The binding site on this bacterial dehydrogenase posed a mixed chemical problem. Glycine-rich stretches offered backbone groups for hydrogen bonding, tryptophans and aliphatic side chains offered nonpolar surface, and several arginines added positive charge. The partner was a helical minibinder of 67 residues.

Target sequence: MSILDGKKTLVIGGAGEVGEGIVRQFLNAGATVVVPSRSQYRLDELRQRLEGCALSRLITKQAGCGTEAGAMDLYDFVLDELSELDVVVASIGGWWQGDSLLNVPLRLWNQLIENSLTAHFVAAKTFLPLLAEKDDGRYIMLNGGAALKVIANAGPISVSAAAQLVLKDVLVEEMKENNVSINTLLISTPIITRSRDVHKPFWLTADEVGLYTAYLASGDLITVPGETIVLHSREELPVLPL

Starting binder, the first lead: MLEDMTIDQLRKRLFFGPDGDEDELKRPDPAVENALLRQILESDDPEVQSLLILFAQSFSREDFYDR

Backbone model:
Amino acid sequence: MSILDGKKTLVIGGAGEVGEGIVRQFLNAGATVVVPSRSQYRLDELRQRLEGCALSRLITKQAGCGTEAGAMDLYDFVLDELSELDVVVASIGGWWQGDSLLNVPLRLWNQLIENSLTAHFVAAKTFLPLLAEKDDGRYIMLNGGAALKVIANAGPISVSAAAQLVLKDVLVEEMKENNVSINTLLISTPIITRSRDVHKPFWLTADEVGLYTAYLASGDLITVPGETIVLHSREELPVLPL
Amino acid sequence: MLEDMTIDQLRKRLFFGPDGDEDELKRPDPAVENALLRQILESDDPEVQSLLILFAQSFSREDFYDR
């Protein structure tokens, strides 16, 4: 598979269990992949789990992408290592279902929003300008079903997930004269990850999410720029590698 | 005893610790998360099964839960 051959990419959240599948598929597709994490230990583990891949094209950086200072450090590193950037995947988010919205302490609310919505904002603010210097730069924001359906005791997650759809729409409108494609990839199933030992057979795996993301990043899928793309099942995956 | 806990008890333990009194954002314990998933998947109640939507939001666990 060579659909990302020569592409210089950044996978924010690539050391996460879903992000790992994206990184694996990007490496297999020929990309050079930068993966940031605040934890050098997690980056070392990622490298071990990817041992069958083209590790010479995996570049890791200890950086916290959720603050402006950390994002600027990563930006400088990307310029030093790659000089340019073709694709960014923002695999940012998590799960929380602790308490009803009226009982969520403000401090915890702030953490949940900061580590999801604000982190998406900082990543986009930092890297969209660099992508816009390309003829076919691509920015892909991962989201999930909580953006579309509310569940009791997960209010901050749903609010943040829905706000991320609006964040994407604002960016698309404000950058419509630029040569960058901005999409949300919304995964509508639970995801089979390394740590989840119970699942239904029809759930998408991290590698399947990664495969679809690679095709989206390559420009080989027919999409509308700015679209929210919902991935429902593995039958929507490309059948043959390009 | 994770097997003896209700869905609500497992949820509270997952996000607030064994005594239900921790108030910081923590990385979910996989054993507790899997026990919760197992009970959701074993339920015939459509309302319980709808909780599965949240498990599609687990993209960057490492960065989301960092202190």

Every structure and outcome below came from computational prediction, and binding was never measured. Each design mutated the current lead and was compared with it.

## Design 1

The mutation p.Phe16Tyr was computed to be neutral. In helix 1 of the binder, either ring lay against target Trp96 and Gly98, so the added hydroxyl apparently contributed little.

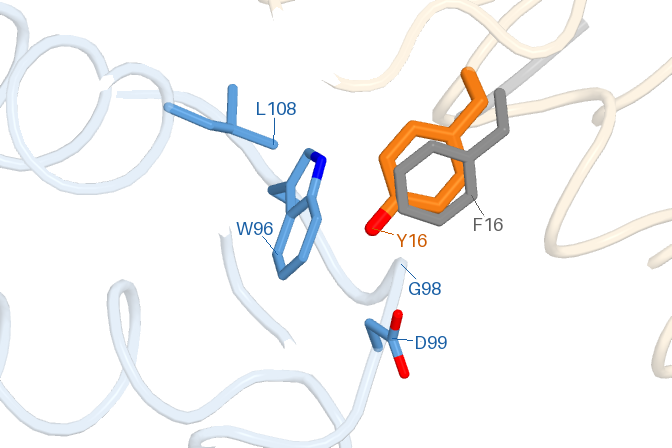
The p.Phe16Tyr site, with the old side chain gray, the new one orange, and target residues including Trp96 and Gly98 blue. These views use one predicted model apiece and draw its polar contacts as dashes; the text counts only contacts that most of the models share.

## Design 2

Together, p.Asp23Met, p.Leu41Phe and p.Asp63Gly left the modelled interaction about the same. Binder loop residue 23, formerly just grazing target Arg107, now reached a patch including Trp96, Pro105 and Leu108, while binder Leu25 lost that leucine. Position 41 kept its partners and position 63 stayed marginal.

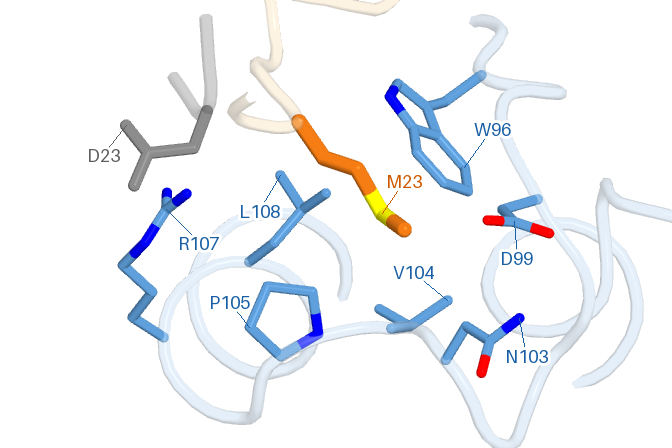
The mutation p.Asp23Met beside target Trp96, Pro105, Arg107 and Leu108.

## Design 3

With p.Arg27Pro, p.Ile53Pro and p.Phe64Met, the modelled interaction got weaker. Methionine lost the phenyl ring's contacts with target Leu112, Ser116 and Ile157. Binder Pro53 lost target Lys149 and, lacking an amide hydrogen, may have strained helix 3. Either cost could have outweighed removing binder Arg27 from beside target Arg42.

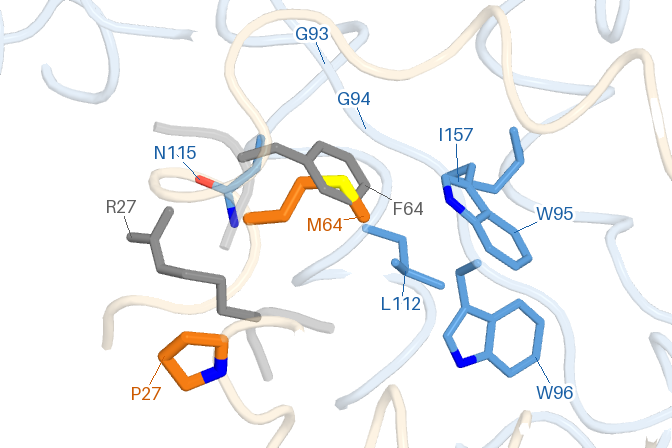
The mutations p.Phe64Met and p.Arg27Pro, with target Leu112, Asn115 and Ile157.

## Design 4

Little changed in the prediction after p.Phe55Gln. The helix 3 phenylalanine had rested on target Trp95, Pro190 and Arg196, which glutamine only brushed. The ring therefore seemed dispensable.

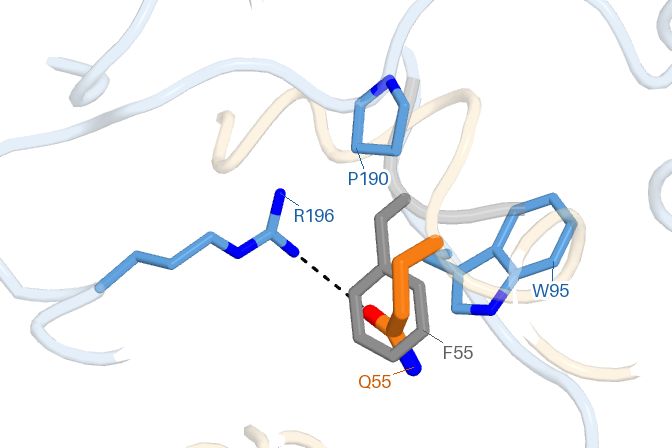
The mutation p.Phe55Gln among target Trp95, Pro190 and Arg196.

## Design 5

The combination of p.Leu14Ile, p.Asp23Leu and p.Leu41Tyr was computed to be neutral. Binder Leu23 gained target Gly98, Asp99 and Pro105, whereas position 14 lost target Trp95 and position 41 lost target His199. Gains and losses may have cancelled.

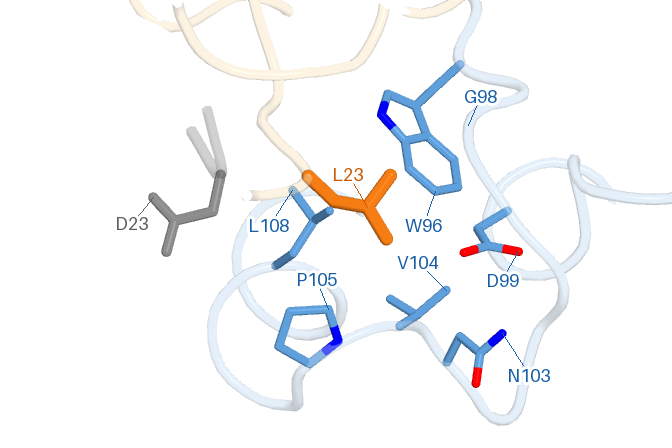
The mutation p.Asp23Leu near target Gly98, Asp99 and Pro105.

## Design 6

Introducing p.Asn34Glu, p.Ser50Ile and p.Tyr65Trp was computed to be unfavorable. In helix 2, binder Asn34 had hydrogen-bonded to the backbone of target Ser195 and Asp197; glutamate lost those bonds and put a negative charge near that aspartate. Position 65 also lost its bond to the backbone of target Trp95. Either change might have outweighed the new packing of binder Ile50 against target Lys149 and Ile151.

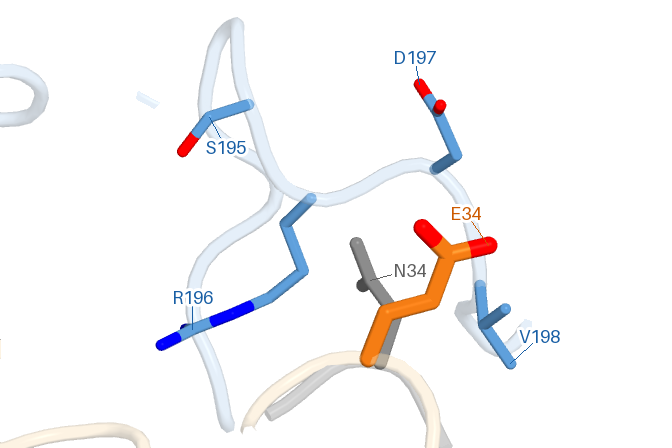
The mutation p.Asn34Glu beside target Ser195 and Asp197.

## Design 7

The modelled interaction got much weaker with p.Ser58Tyr. This loop serine had hydrogen-bonded to target Arg196, and the mutant could not be placed reliably on the target. A bulky ring plausibly lacked room here.

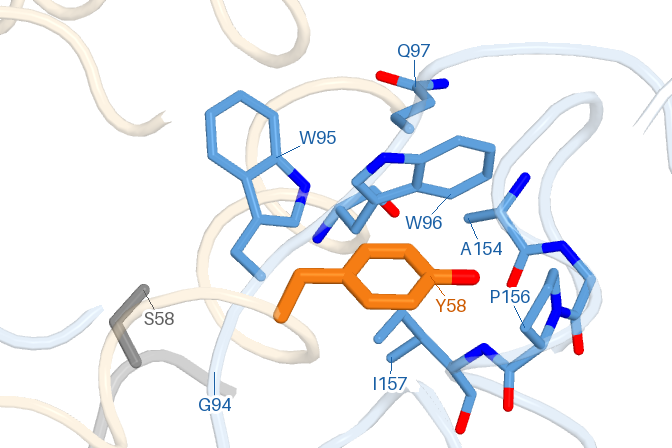
The p.Ser58Tyr variant laid onto the lead's pose, with target Gly94, Trp95 and Ile157.

## Design 8

Combining p.Phe55Tyr, p.Gln57Met and p.Asp66Ser had no clear computed effect. Binder position 57 lost its hydrogen bonds to target Gly94 and Gly144, and position 55 kept only target Trp95. Position 66 traded target Arg38 for a hydrogen bond to Gln111. The contacts did not readily explain this tolerance.

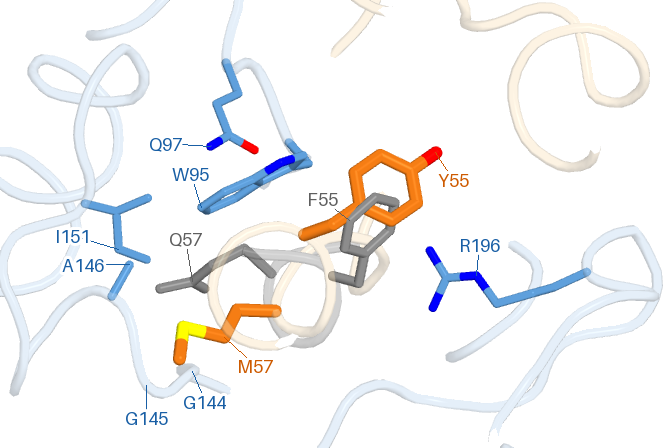
The mutations p.Gln57Met and p.Phe55Tyr, with target Trp95, Gly144 and Arg196.

## Design 9

After p.Ser50Ile, p.Ile53Asn and p.Ser60Leu, the modelled interaction held roughly steady. The binder's main chain at position 60 bonded to target Ser91 instead of Gly93, perhaps an even exchange. Position 53 shifted from target Gly145 and Lys149 to Ile151, and position 50 remained peripheral.

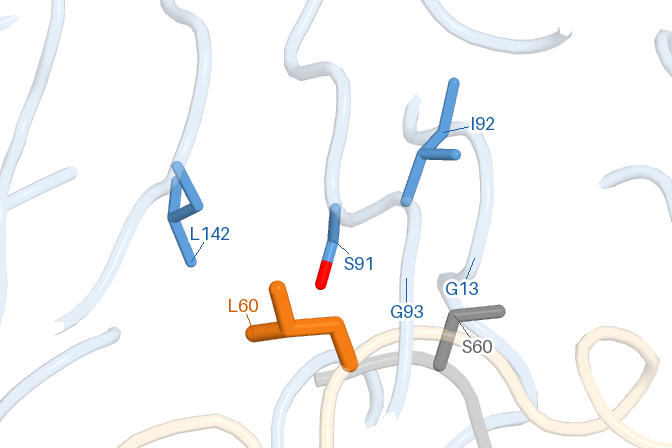
The mutation p.Ser60Leu beside target Ser91 and Gly93.

## Design 10

On its own, p.Leu36Ser was computed to be unfavorable. The helix 2 leucine had leaned on target Trp95, whereas serine made no lasting contact. A short polar side chain probably could not replace that nonpolar cover for the indole.

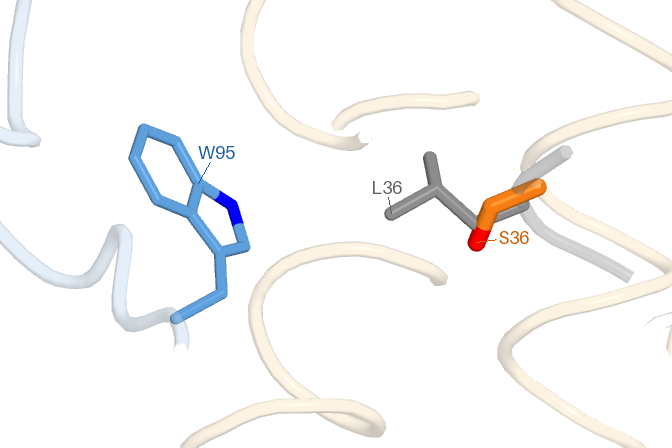
The mutation p.Leu36Ser next to target Trp95.

## Design 11

The set p.Phe16Tyr, p.Glu33Arg and p.Glu62Ile was computed to be strongly unfavorable, and no dependable pose emerged. Binder Glu33 had formed a salt bridge with target Arg196, and binder Glu62 had engaged target Ser37 and Arg42. Since the tyrosine alone had been neutral, reversing one charge and removing the other were the likelier causes, though neither was isolated.

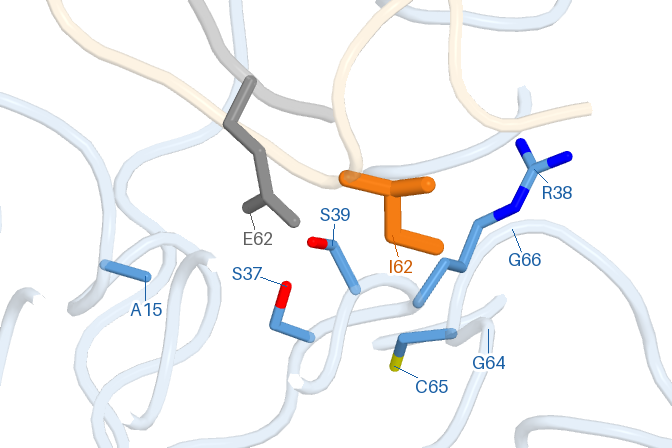
The p.Glu62Ile site, with the variant laid onto the lead's pose near target Ser37 and Arg38.

## Design 12

With p.Ala56Ser, the modelled interaction got stronger, and this became the current lead. The helix 3 alanine had only skimmed the target, whereas serine met target Gly144 and hydrogen-bonded to the Gly145 backbone. Glycines leave their backbone accessible, which likely suited a small hydroxyl group.

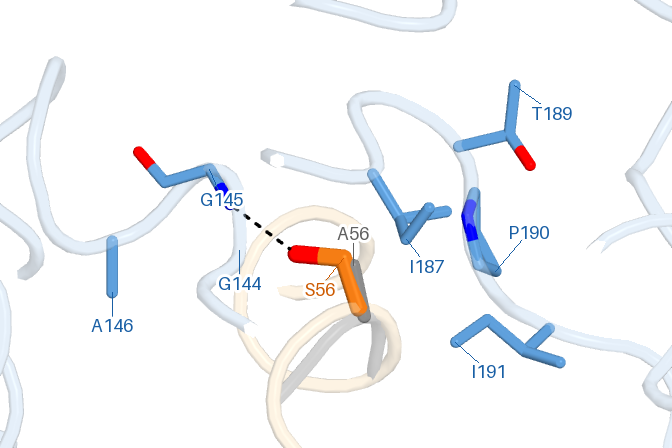
The mutation p.Ala56Ser beside target Gly144 and Gly145.

## Design 13

The mutation p.Asn34Tyr made the modelled interaction weaker. Asparagine had hydrogen-bonded to the backbone of target Ser195, Asp197 and Val198, while tyrosine merely rested on Val198. As in design 6, this target loop appeared to prefer a compact, neutral amide.

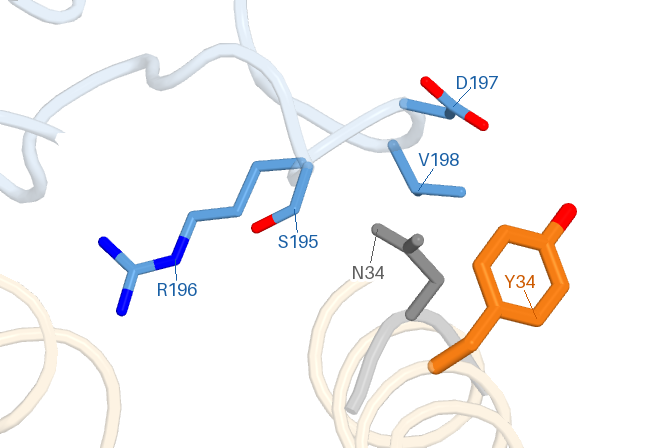
The mutation p.Asn34Tyr along target Ser195 to Val198.

## Design 14

Making p.Ser60Asp was computed to be favorable, and it joined Ser56 in the current lead. Aspartate gave up serine's side-chain bonds to target Ser91 and Gly93, kept the main-chain bond to Gly93 and reached Gly13. Nearby target Arg42 may have favored the negative charge, although no salt bridge to it appeared from this residue yet.

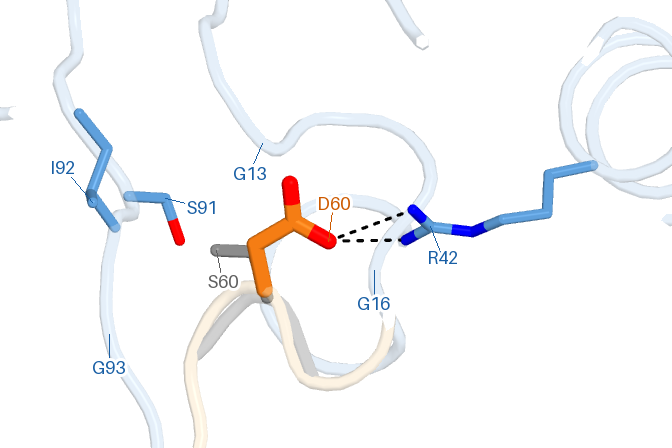
The mutation p.Ser60Asp with target Gly13, Arg42 and Gly93.

## Design 15

The modelled interaction got weaker when p.Ser58Tyr, p.Glu62Tyr and p.Arg67Tyr were combined. Binder position 58 lost its hydrogen bond to target Arg196, position 62 its salt bridge to target Arg42, and position 67 its bond to target Asn115. This echoed designs 7 and 11 without singling out one cause.

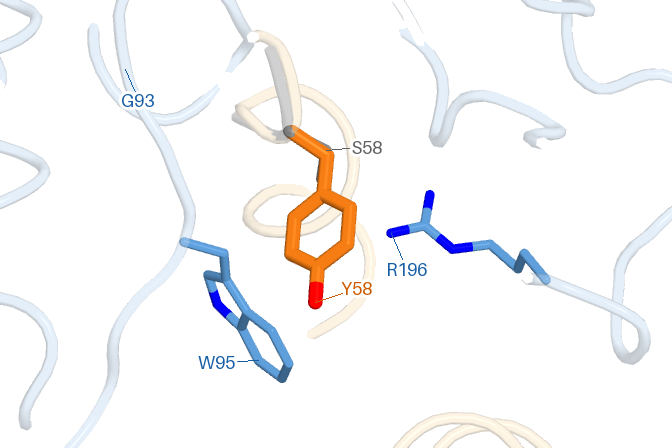
The mutation p.Ser58Tyr near target Gly93, Trp95 and Arg196.

## Design 16

Jointly, p.Phe15His, p.Phe16Tyr and p.Phe55Met were computed to be favorable, and all three entered the current lead. Binder His15 stayed against target Trp95 and Trp96 and added a hydrogen bond to the Gln97 backbone. Position 16 exchanged contact with target Gly98 for a hydrogen bond to Trp96, while position 55 kept only target Trp95. The new polar bonds may have helped, but no single mutation could be credited.

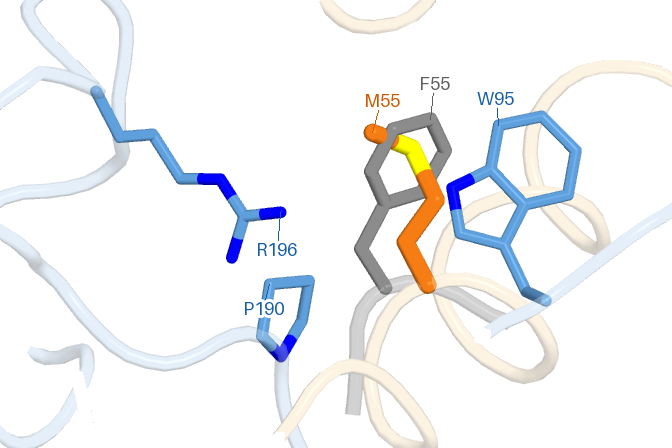
The mutation p.Phe55Met among target Trp95, Pro190 and Arg196.

## Design 17

The computed effect of p.Ser50Ala was negligible, and the lead stood. Serine and alanine both scarcely reached target Ile151, so the hydroxyl seemed unimportant.

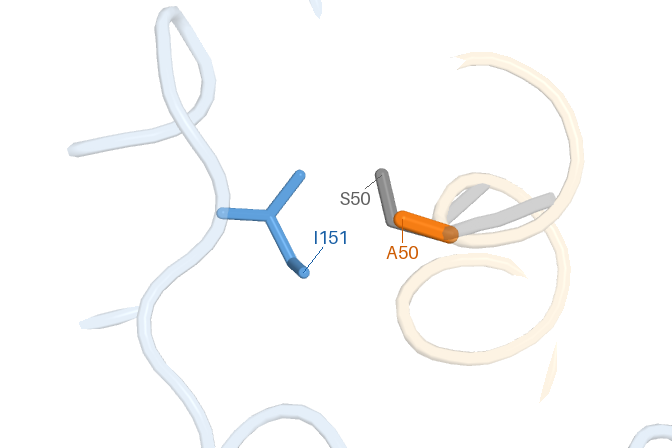
The mutation p.Ser50Ala near target Ile151.

## Design 18

With p.Ser50Thr, the modelled interaction was essentially unchanged, and serine was retained. Despite its extra methyl group, threonine remained at the fringe of target Ile151.

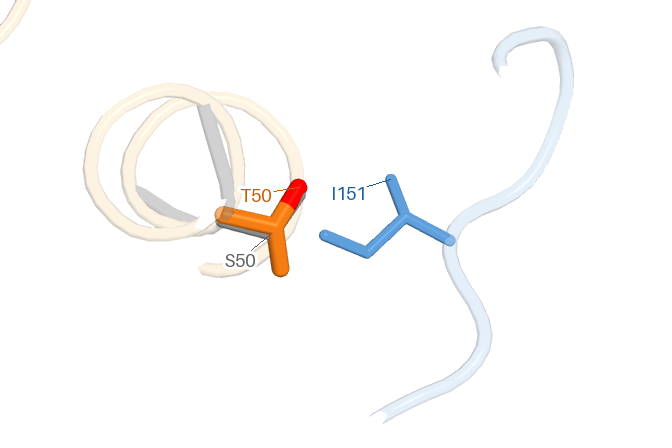
The mutation p.Ser50Thr near target Ile151.

## What the target preferred

The best design came from design 16 and carried p.Phe15His, p.Phe16Tyr, p.Phe55Met, p.Ala56Ser and p.Ser60Asp. Its modelled interaction was much stronger than the starting binder's, with a confidently predicted interface.

Final binder: MLEDMTIDQLRKRLHYGPDGDEDELKRPDPAVENALLRQILESDDPEVQSLLILMSQSFDREDFYDR

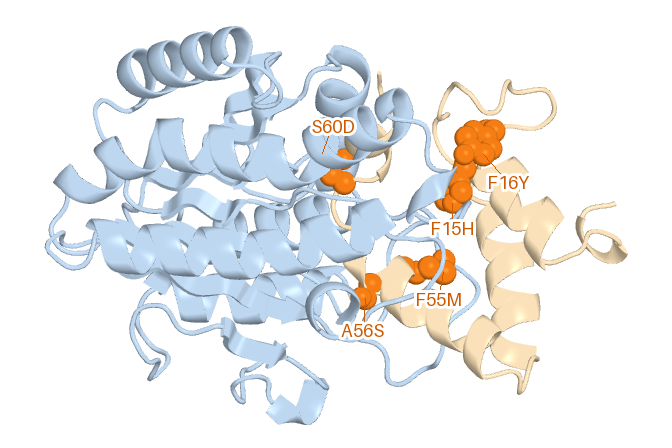
The final complex, with the target pale blue, the binder pale orange and the mutated side chains as orange spheres.

The predictions favored compact polar side chains where the binder met target backbone: asparagine at 34 for the target's Ser195 to Val198 loop, and serine at 56 for target Gly145. Serine was also preferred to tyrosine at 58. Acidic residues suited the arginines, since in the final model binder Asp60 and Glu62 paired with target Arg42, and binder Glu33 with target Arg196.

The models also favored nonpolar cover from binder Leu36 over target Trp95 and, less certainly, from binder Phe64 against target Leu112. Binder His15, Tyr16 and Met55 were supported only as a group, while positions 23, 41, 50 and 55 tolerated several side chains. The changes to avoid, by these predictions, were bulk at 58, an aromatic or acidic residue at 34, a small polar residue at 36 and, probably, loss of the acids at 33 and 62.